# Mutating a minibinder against Nitrosospira multiformis ribonuclease P protein

Target, the ribonuclease P protein component: MLQVFAKPNGLLHSRLGLIVAGKIERLAVNRNRVKRVLREVFRARQEDMAGLDLVMRLRCRASDRSPVQLADEARRLMIRLQQCRE

Starting minibinder, 71 residues: EDFYDVEMYFIAEDDGREVRLSFRIPVSDSAESKRRKLREFFAEAARRAKEDLERFESFLELFYEAILIEQ

This is the structural model for those sequences.
């Protein structure tokens, strides 16, 4: 459901980018919900992610699935990136 | 027309200020137009964070990668 791009930033904090195409989520309410879910997952982990920039792109419609599924995938991806940090 | 809904979000470490900005980029824009719009987006972000624009170079490059697609 999600594609992630990440890069060391040389800073003491982390930064999040979000990309949702209109063709993937046509309704603004649904795009805003996706962005909110991803921000909330990131906010809970931002100290653990210090030193990384992340951009997350939605690959397929999320509005026909549980918001819990989106949050779980985002959390797993962020944990994996954190573990790969040297 | 089709577009990318784009957002950045982070907490400035110095003073805890939340920075959240969003905008749209038409999918049909040329690569140069998309790059220009992303640079303008980051110029506004730097202004709100009270940071030099070069502090955003790695972050800007990630957006280029994610939107302009080499892969």
């Amino acid at each position: 459901m999600l594609q992630v791009f990440a890069k060391p930033n040389g800073l003491l904090h982390s930064r999040l980018g979000l990309i949702v195409a209109g063709k993937i989520e046509r309704l603004a309410v649904n795009r805003n919900r996706v962005k909110r879910v991803l921000r909330e997952v990131f906010r809970a982990r931002q100290e653990d992610m210090a030193g990384l920039d992340l951009v997350m792109r939605l690959r397929c419609r999320a509005s026909d699935r549980s918001p819990v599924q989106l949050a779980d995938e985002a959390r797993r991806l962020m944990i994996r990136l954190q573990q790969c940090r040297e | 027309e089709d577009f990318y809904d784009v957002e950045m979000y982070f907490i400035a470490e110095d003073d805890g200020r939340e920075v959240r900005l969003s905008f749209r980029i038409p999918v049909s824009d040329s690569a140069e137009s998309k790059r220009r719009k992303l640079r303008e987006f980051f110029a506004e972000a730097a202004r709100r964070a009270k940071e030099d624009l070069e502090r955003f170079e790695s972050f800007l490059e990630l957006f280029y990668e994610a939107i302009l697609i080499e892969q």

The binder's first strand paired with the target strand running from Leu16 to Gly22, beside a target helix bearing Arg31, Lys35, Arg39 and Arg43. The binder's second helix lay across the target's sheet, near Phe5, Ile19 and Val55. All structures and binding outcomes here were predicted by computer, not measured.

## Glu7Arg, Glu13Gly, Phe59Tyr and Phe63Leu

Binder Glu7 formed salt bridges with target Lys35 and Arg39, Glu13 touched target Leu12, and Phe59 and Phe63 covered target Gly17 and Val55. Our model suggested that these mutations severely hindered recognition. No reliable pose emerged. Charge reversal beside the basic helix was a plausible cause, though untested alone.

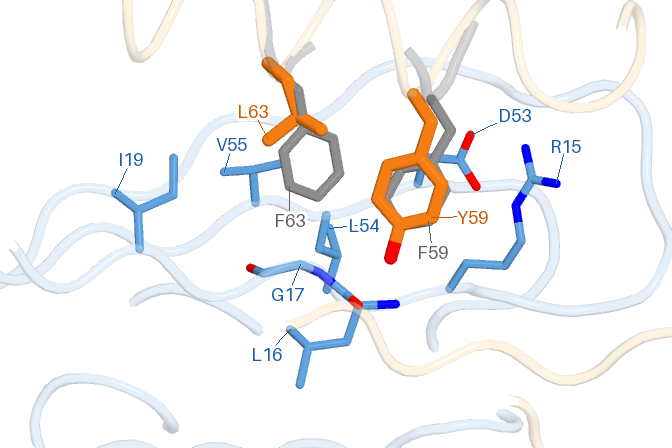
Phe59Tyr and Phe63Leu near target Gly17 and Val55, with old side chains gray, new ones orange and target residues blue. Throughout, dashed lines are the polar contacts of just the one model drawn; the description keeps to bonds found in a majority of the models.

## Met8Gln and Leu62Tyr

Binder Met8 grazed target Leu16 and Gly17, while Leu62 nestled against target Phe5, Ala6, Lys7 and Asp53 through Val55. Placed in the starting design, the pair shifted predicted binding very unfavorably. Tyr62 hydrogen-bonded to the target's Ala6 backbone but lost Asp53 and Leu54, perhaps because its ring fitted poorly.

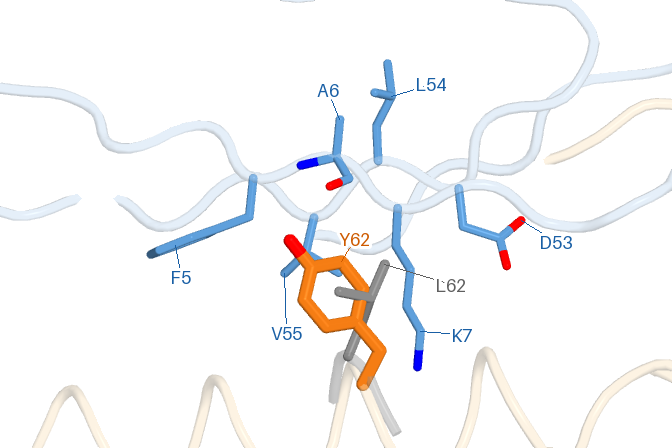
Leu62Tyr beside target Phe5, Ala6 and Val55.

## Tyr9Phe and Leu62Val

Binder Tyr9 rested on target Arg39 and Phe42 and hydrogen-bonded to Arg43; Leu62 filled its niche by target Phe5. With these mutations, the binder was predicted to grip about the same. Phe9 lost the bond but kept the packing, and Val62 retained most contacts, suggesting that a smaller hydrophobic residue sufficed.

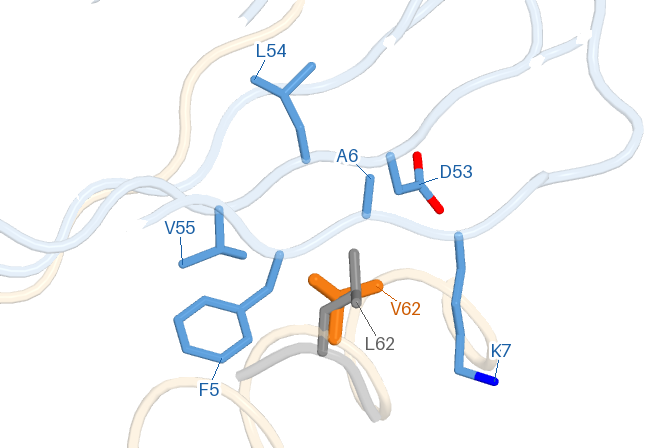
Leu62Val beside target Phe5, Lys7 and Val55.

## Tyr9Phe and Ala49Ser

Binder Tyr9 reached target Arg43, whereas Ala49, in the first helix, had no lasting target contact. The model suggested that recognition was essentially unaffected. Ser49 stayed off the interface and Phe9 still lay on target Arg39 and Phe42, so the hydroxyl appeared dispensable.

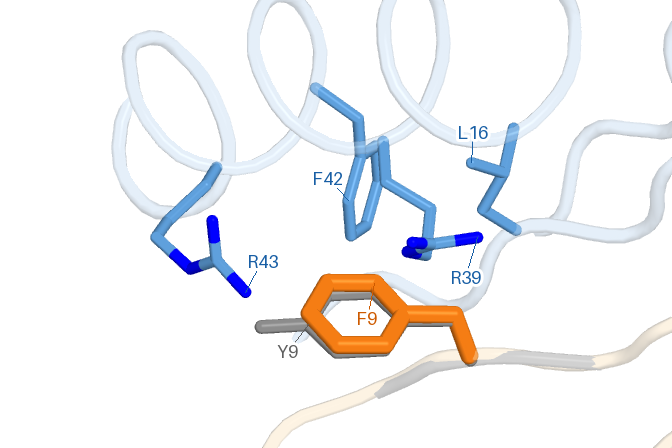
Tyr9Phe among target Arg39, Phe42 and Arg43.

## Asp2Glu, Tyr4Phe, Arg20His and Leu62Ser

Binder Asp2 touched target Lys23, Tyr4 lay on target Ile19 and Ala21, Arg20 adjoined target Arg39, and Leu62 covered target Val55. Together, the mutations shifted computed binding unfavorably. Glu2 and Phe4 kept their contacts and His20 hydrogen-bonded to target Arg39, but small, polar Ser62 left its niche nearly empty, the likeliest cost.

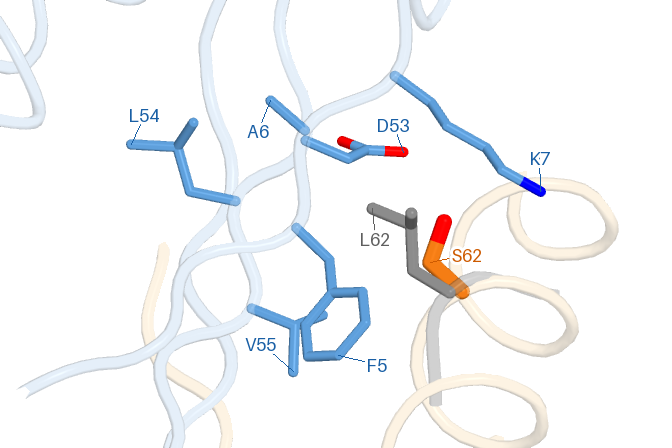
Leu62Ser near target Lys7 and Val55.

## Asp2Glu, Glu13Asp, Leu62Phe and Ala66Phe

Binder Asp2 bonded to the target's Lys23 backbone, Glu13 touched target Leu12, and Leu62 and Ala66 flanked target Phe5. This variant was predicted to grip worse. Glu2 lost its bond, Asp13 found target His13, and Phe66 reached target Val55 but lost a backbone bond to Arg57. The neighboring new rings may have crowded the helix.

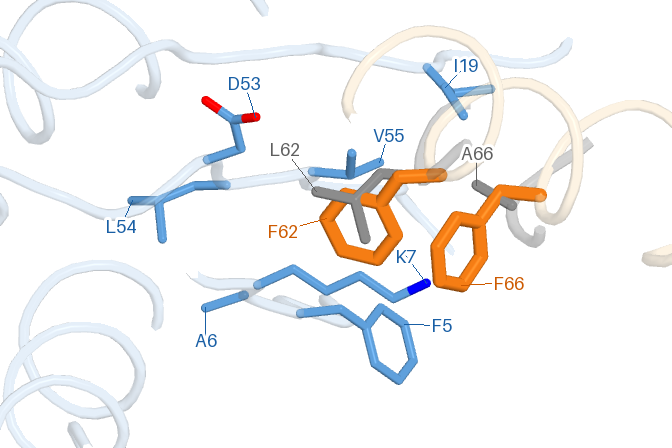
Leu62Phe and Ala66Phe around target Phe5 and Val55.

## Arg24Phe and Glu70Ala

Binder Arg24, on the second strand, sat near the like-charged target Arg31; Glu70 had no stable partner. Our model suggested that the pair enhanced recognition, and this became the best design so far. Phe24 only brushed target Arg31, while Ala70 settled on target Phe5 and its backbone bonded to Arg57. Reduced repulsion, closer helix packing or both could have helped.

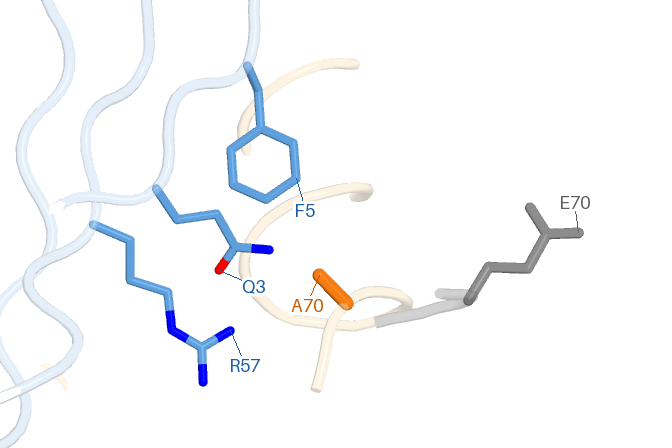
Glu70Ala near target Phe5 and Arg57, with the old binder overlaid on the new pose.

## Glu13Pro and Phe59Leu

Binder Glu13 now touched target Leu12 and His13, and Phe59 spanned target Arg15 through Gly17, plus Asp53. In the best design so far, these mutations left predicted binding where it was. Pro13 kept target His13 and Leu59 only Asp53. New contacts, including binder Phe63 on target Ile19, possibly compensated.

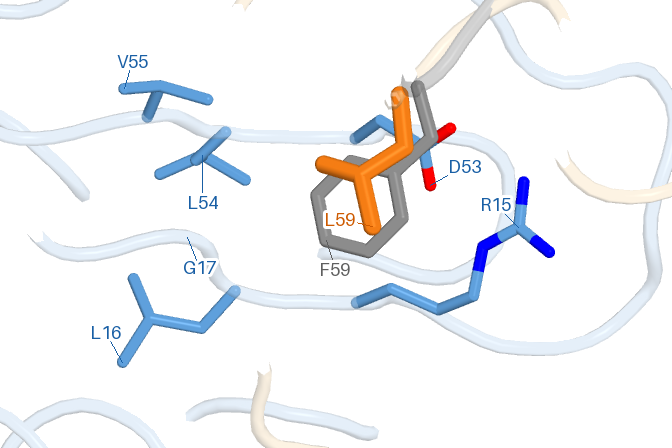
Phe59Leu near target Arg15, Gly17 and Asp53.

## Val6Trp, Phe10Trp, Glu13Phe and Leu62Phe

Binder Val6 skimmed target Leu18, Phe10 leaned on target Arg15, Glu13 met target His13, and Leu62 adjoined target Phe5. With these aromatics, the modelled grip was much worse. Trp6 gained target Ile19 and the others largely kept their partners, but binder Asp2 lost target Gly22 and Lys23. Added bulk may have disturbed the fit, though the contacts hardly explained so large a drop.

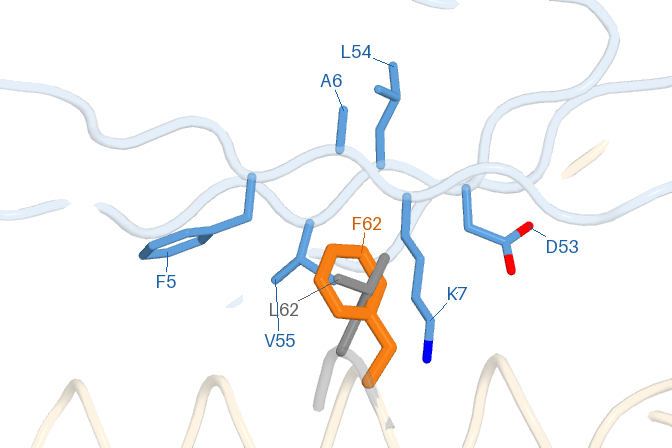
Leu62Phe beside target Phe5, Lys7 and Val55.

## Glu65Pro and Gln71Met

Binder Glu65 rested on target Phe5, and the terminal Gln71 backbone bonded to target Arg57. The model suggested that these mutations hindered recognition. Pro65 still touched target Phe5, but Met71 lost its bond, as did binder Ser58 and Phe59 with target Asp53. Proline lacks a backbone amide hydrogen and may have distorted the helix.

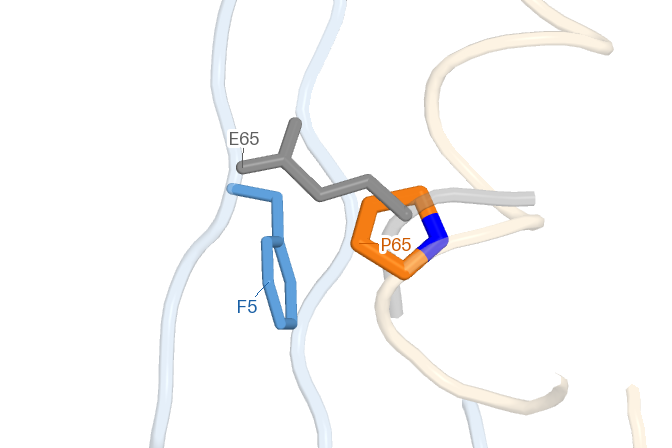
Glu65Pro against target Phe5.

## Glu7Lys, Phe63Ala, Ala66Glu and Gln71Ile

Binder Glu7 paired with target Lys35 and Arg39, while Phe63, Ala66 and Gln71 met target Val55, Phe5 and Arg57, respectively. This set shifted predicted binding very unfavorably. The model found no convincing pose, plausibly because strand charge pairing and hydrophobic helix packing were disrupted together.

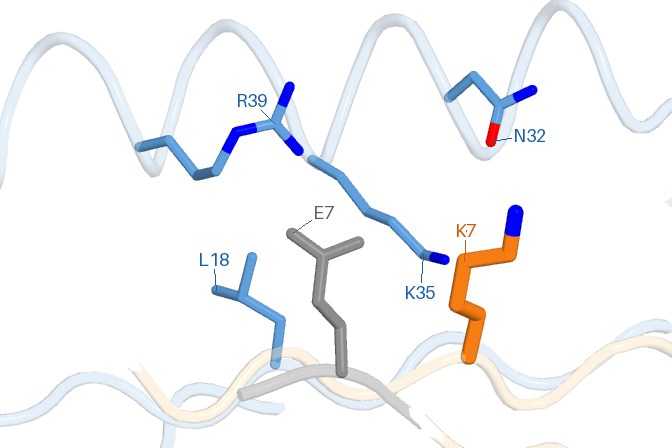
Glu7Lys near target Lys35 and Arg39, with the variant overlaid on the earlier design's pose.

## Met8Ile and Tyr9Phe

Binder Met8 scarcely reached target Leu16 and Gly17; Tyr9 bonded to target Arg43. With both mutations, the binder was expected to grip about as well. Ile8 remained peripheral, and Phe9 kept its ring packing and backbone pairing, apparently the useful parts.

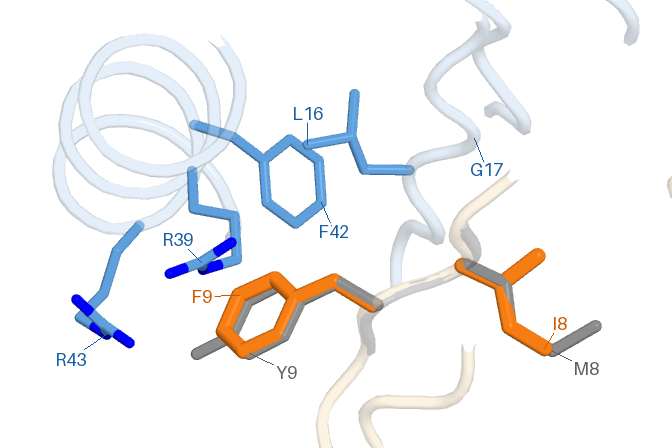
Met8Ile and Tyr9Phe near target Leu16, Arg39 and Phe42.

## Ile11Arg and Leu62Val

Binder Ile11 lightly touched target His13 and Gln46, and Leu62 sat between target Phe5 and Val55. Our model suggested little effect on recognition. Val62 preserved leucine's contacts, and binder Phe63 and Ala66 gained target Ile19 and Val55, perhaps offsetting repulsion between Arg11 and target Arg43.

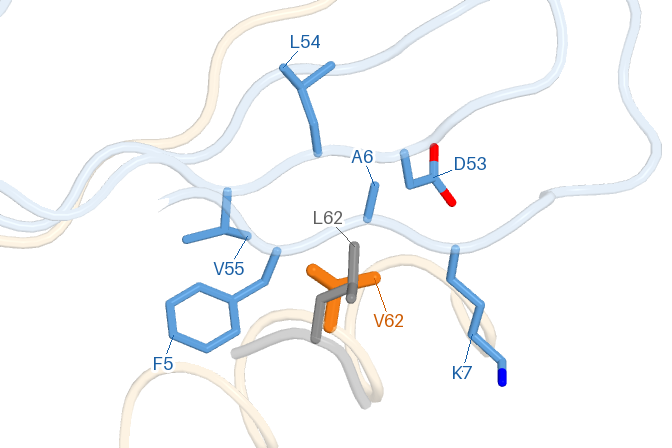
Leu62Val amid target Phe5, Leu54 and Val55.

## Tyr9Phe, Ile11Arg, Phe23Thr and Leu62Val

Binder Tyr9, Ile11 and Leu62 bordered target Arg43, Gln46 and Val55, respectively; Phe23, on the second strand, had no persistent contact. The combination shifted predicted binding favorably and became the best design so far. Phe9 added packing on target Leu16, Arg11 hydrogen-bonded to target Gln46, and Val62 stayed on target Phe5 and Val55. Thr23 made no contact but might have acted through the fold. Only that mutation was new, yet it was never tested alone.

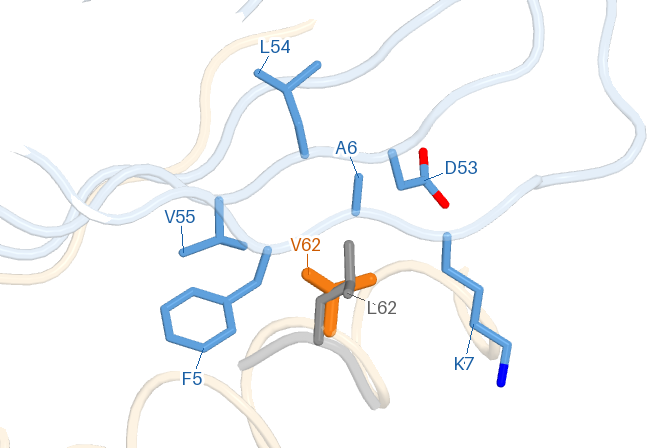
Leu62Val next to target Phe5, Ala6 and Val55.

## Arg20Gly and Ala66Leu

Binder Arg20 leaned on target Arg39 despite their like charges, and Ala66 touched target Phe5 and Val55. With these mutations, the predicted grip weakened. Gly20 lost contact, while Leu66 reached target Ile19 as binder Phe59 lost its bond to target Asp53. Glycine may have loosened the strand, or leucine nudged the helix.

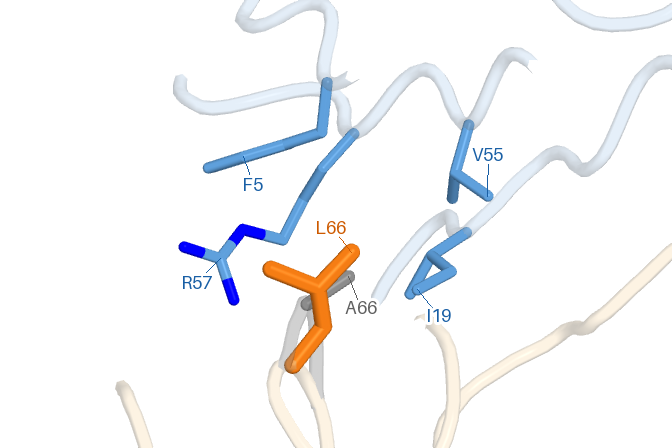
Ala66Leu among target Phe5, Ile19 and Val55.

## Phe3Leu and Arg20Lys

Binder Phe3 lay against target Gly22 and Arg31, and Arg20 against target Arg39. The model suggested that recognition was largely unchanged. Leu3 lost the packing but kept its backbone bond to target Gly22, which probably mattered more. Lys20 behaved like arginine.

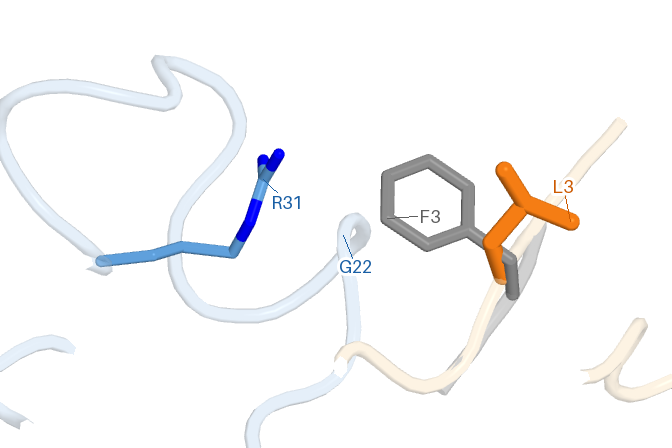
Phe3Leu beside target Gly22 and Arg31.

## Glu7Lys and Glu61Lys

Binder Glu7 formed salt bridges with target Lys35 and Arg39, while Glu61 now only grazed target Lys7. These mutations shifted computed binding unfavorably. Binder Lys7 kept its backbone pairing but traded salt bridges for a like charge near target Arg39, the probable cause. Lys61 also placed positive charge against the target's Lys7.

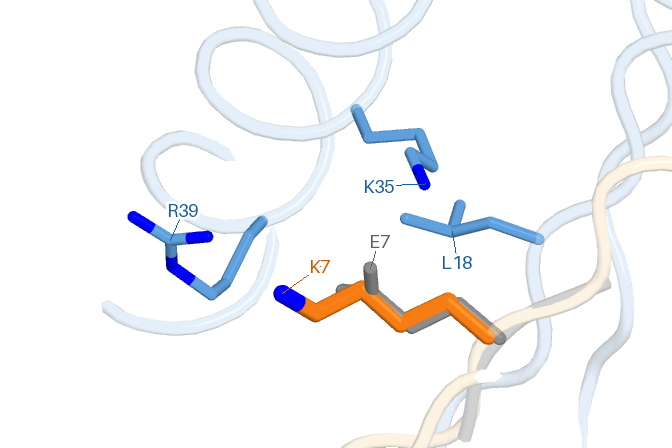
Glu7Lys facing target Lys35 and Arg39.

## What this target wants from a binder

The best design overall carried Arg24Phe and Glu70Ala, followed by Tyr9Phe, Ile11Arg, Phe23Thr and Leu62Val. It was predicted to bind far better than the starting design, with a confidently modelled interface.

Final minibinder: EDFYDVEMFFRAEDDGREVRLSTFIPVSDSAESKRRKLREFFAEAARRAKEDLERFESFLEVFYEAILIAQ

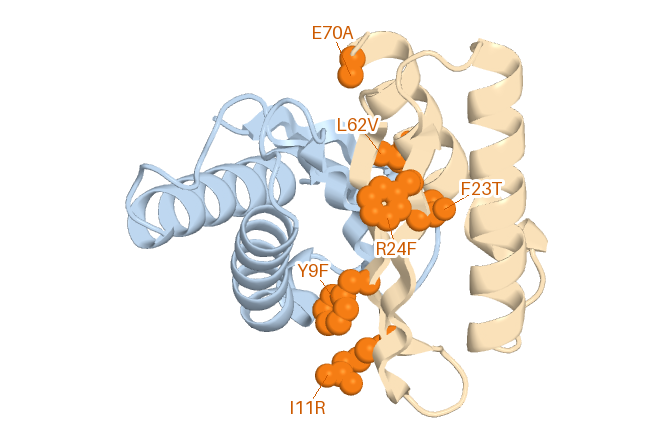
The final complex, with the target pale blue, the binder pale orange and mutated side chains as orange spheres.

The predictions favored a strand whose backbone at binder positions 3, 5, 7 and 9 paired with the target's sheet. Acidic Asp5 and Glu7 complemented target Arg31, Lys35 and Arg39, and an aromatic ring at binder position 9 covered target Phe42, with no hydroxyl needed. An uncharged residue at binder position 24 accompanied a gain, although Arg11 and Arg20 showed that some positive charge was tolerated.

On the binder's helix, the predictions favored hydrophobic side chains of the right size against target Phe5, Ile19 and Val55: leucine or valine at 62, phenylalanine at 63, alanine at 66, and phenylalanine or leucine at 59. Designs with a basic residue at 7, an aromatic or serine at 62, a larger residue at 66, proline at 65 or glycine at 20 all fared worse in the model. Each carried other mutations too, so these are changes to avoid provisionally.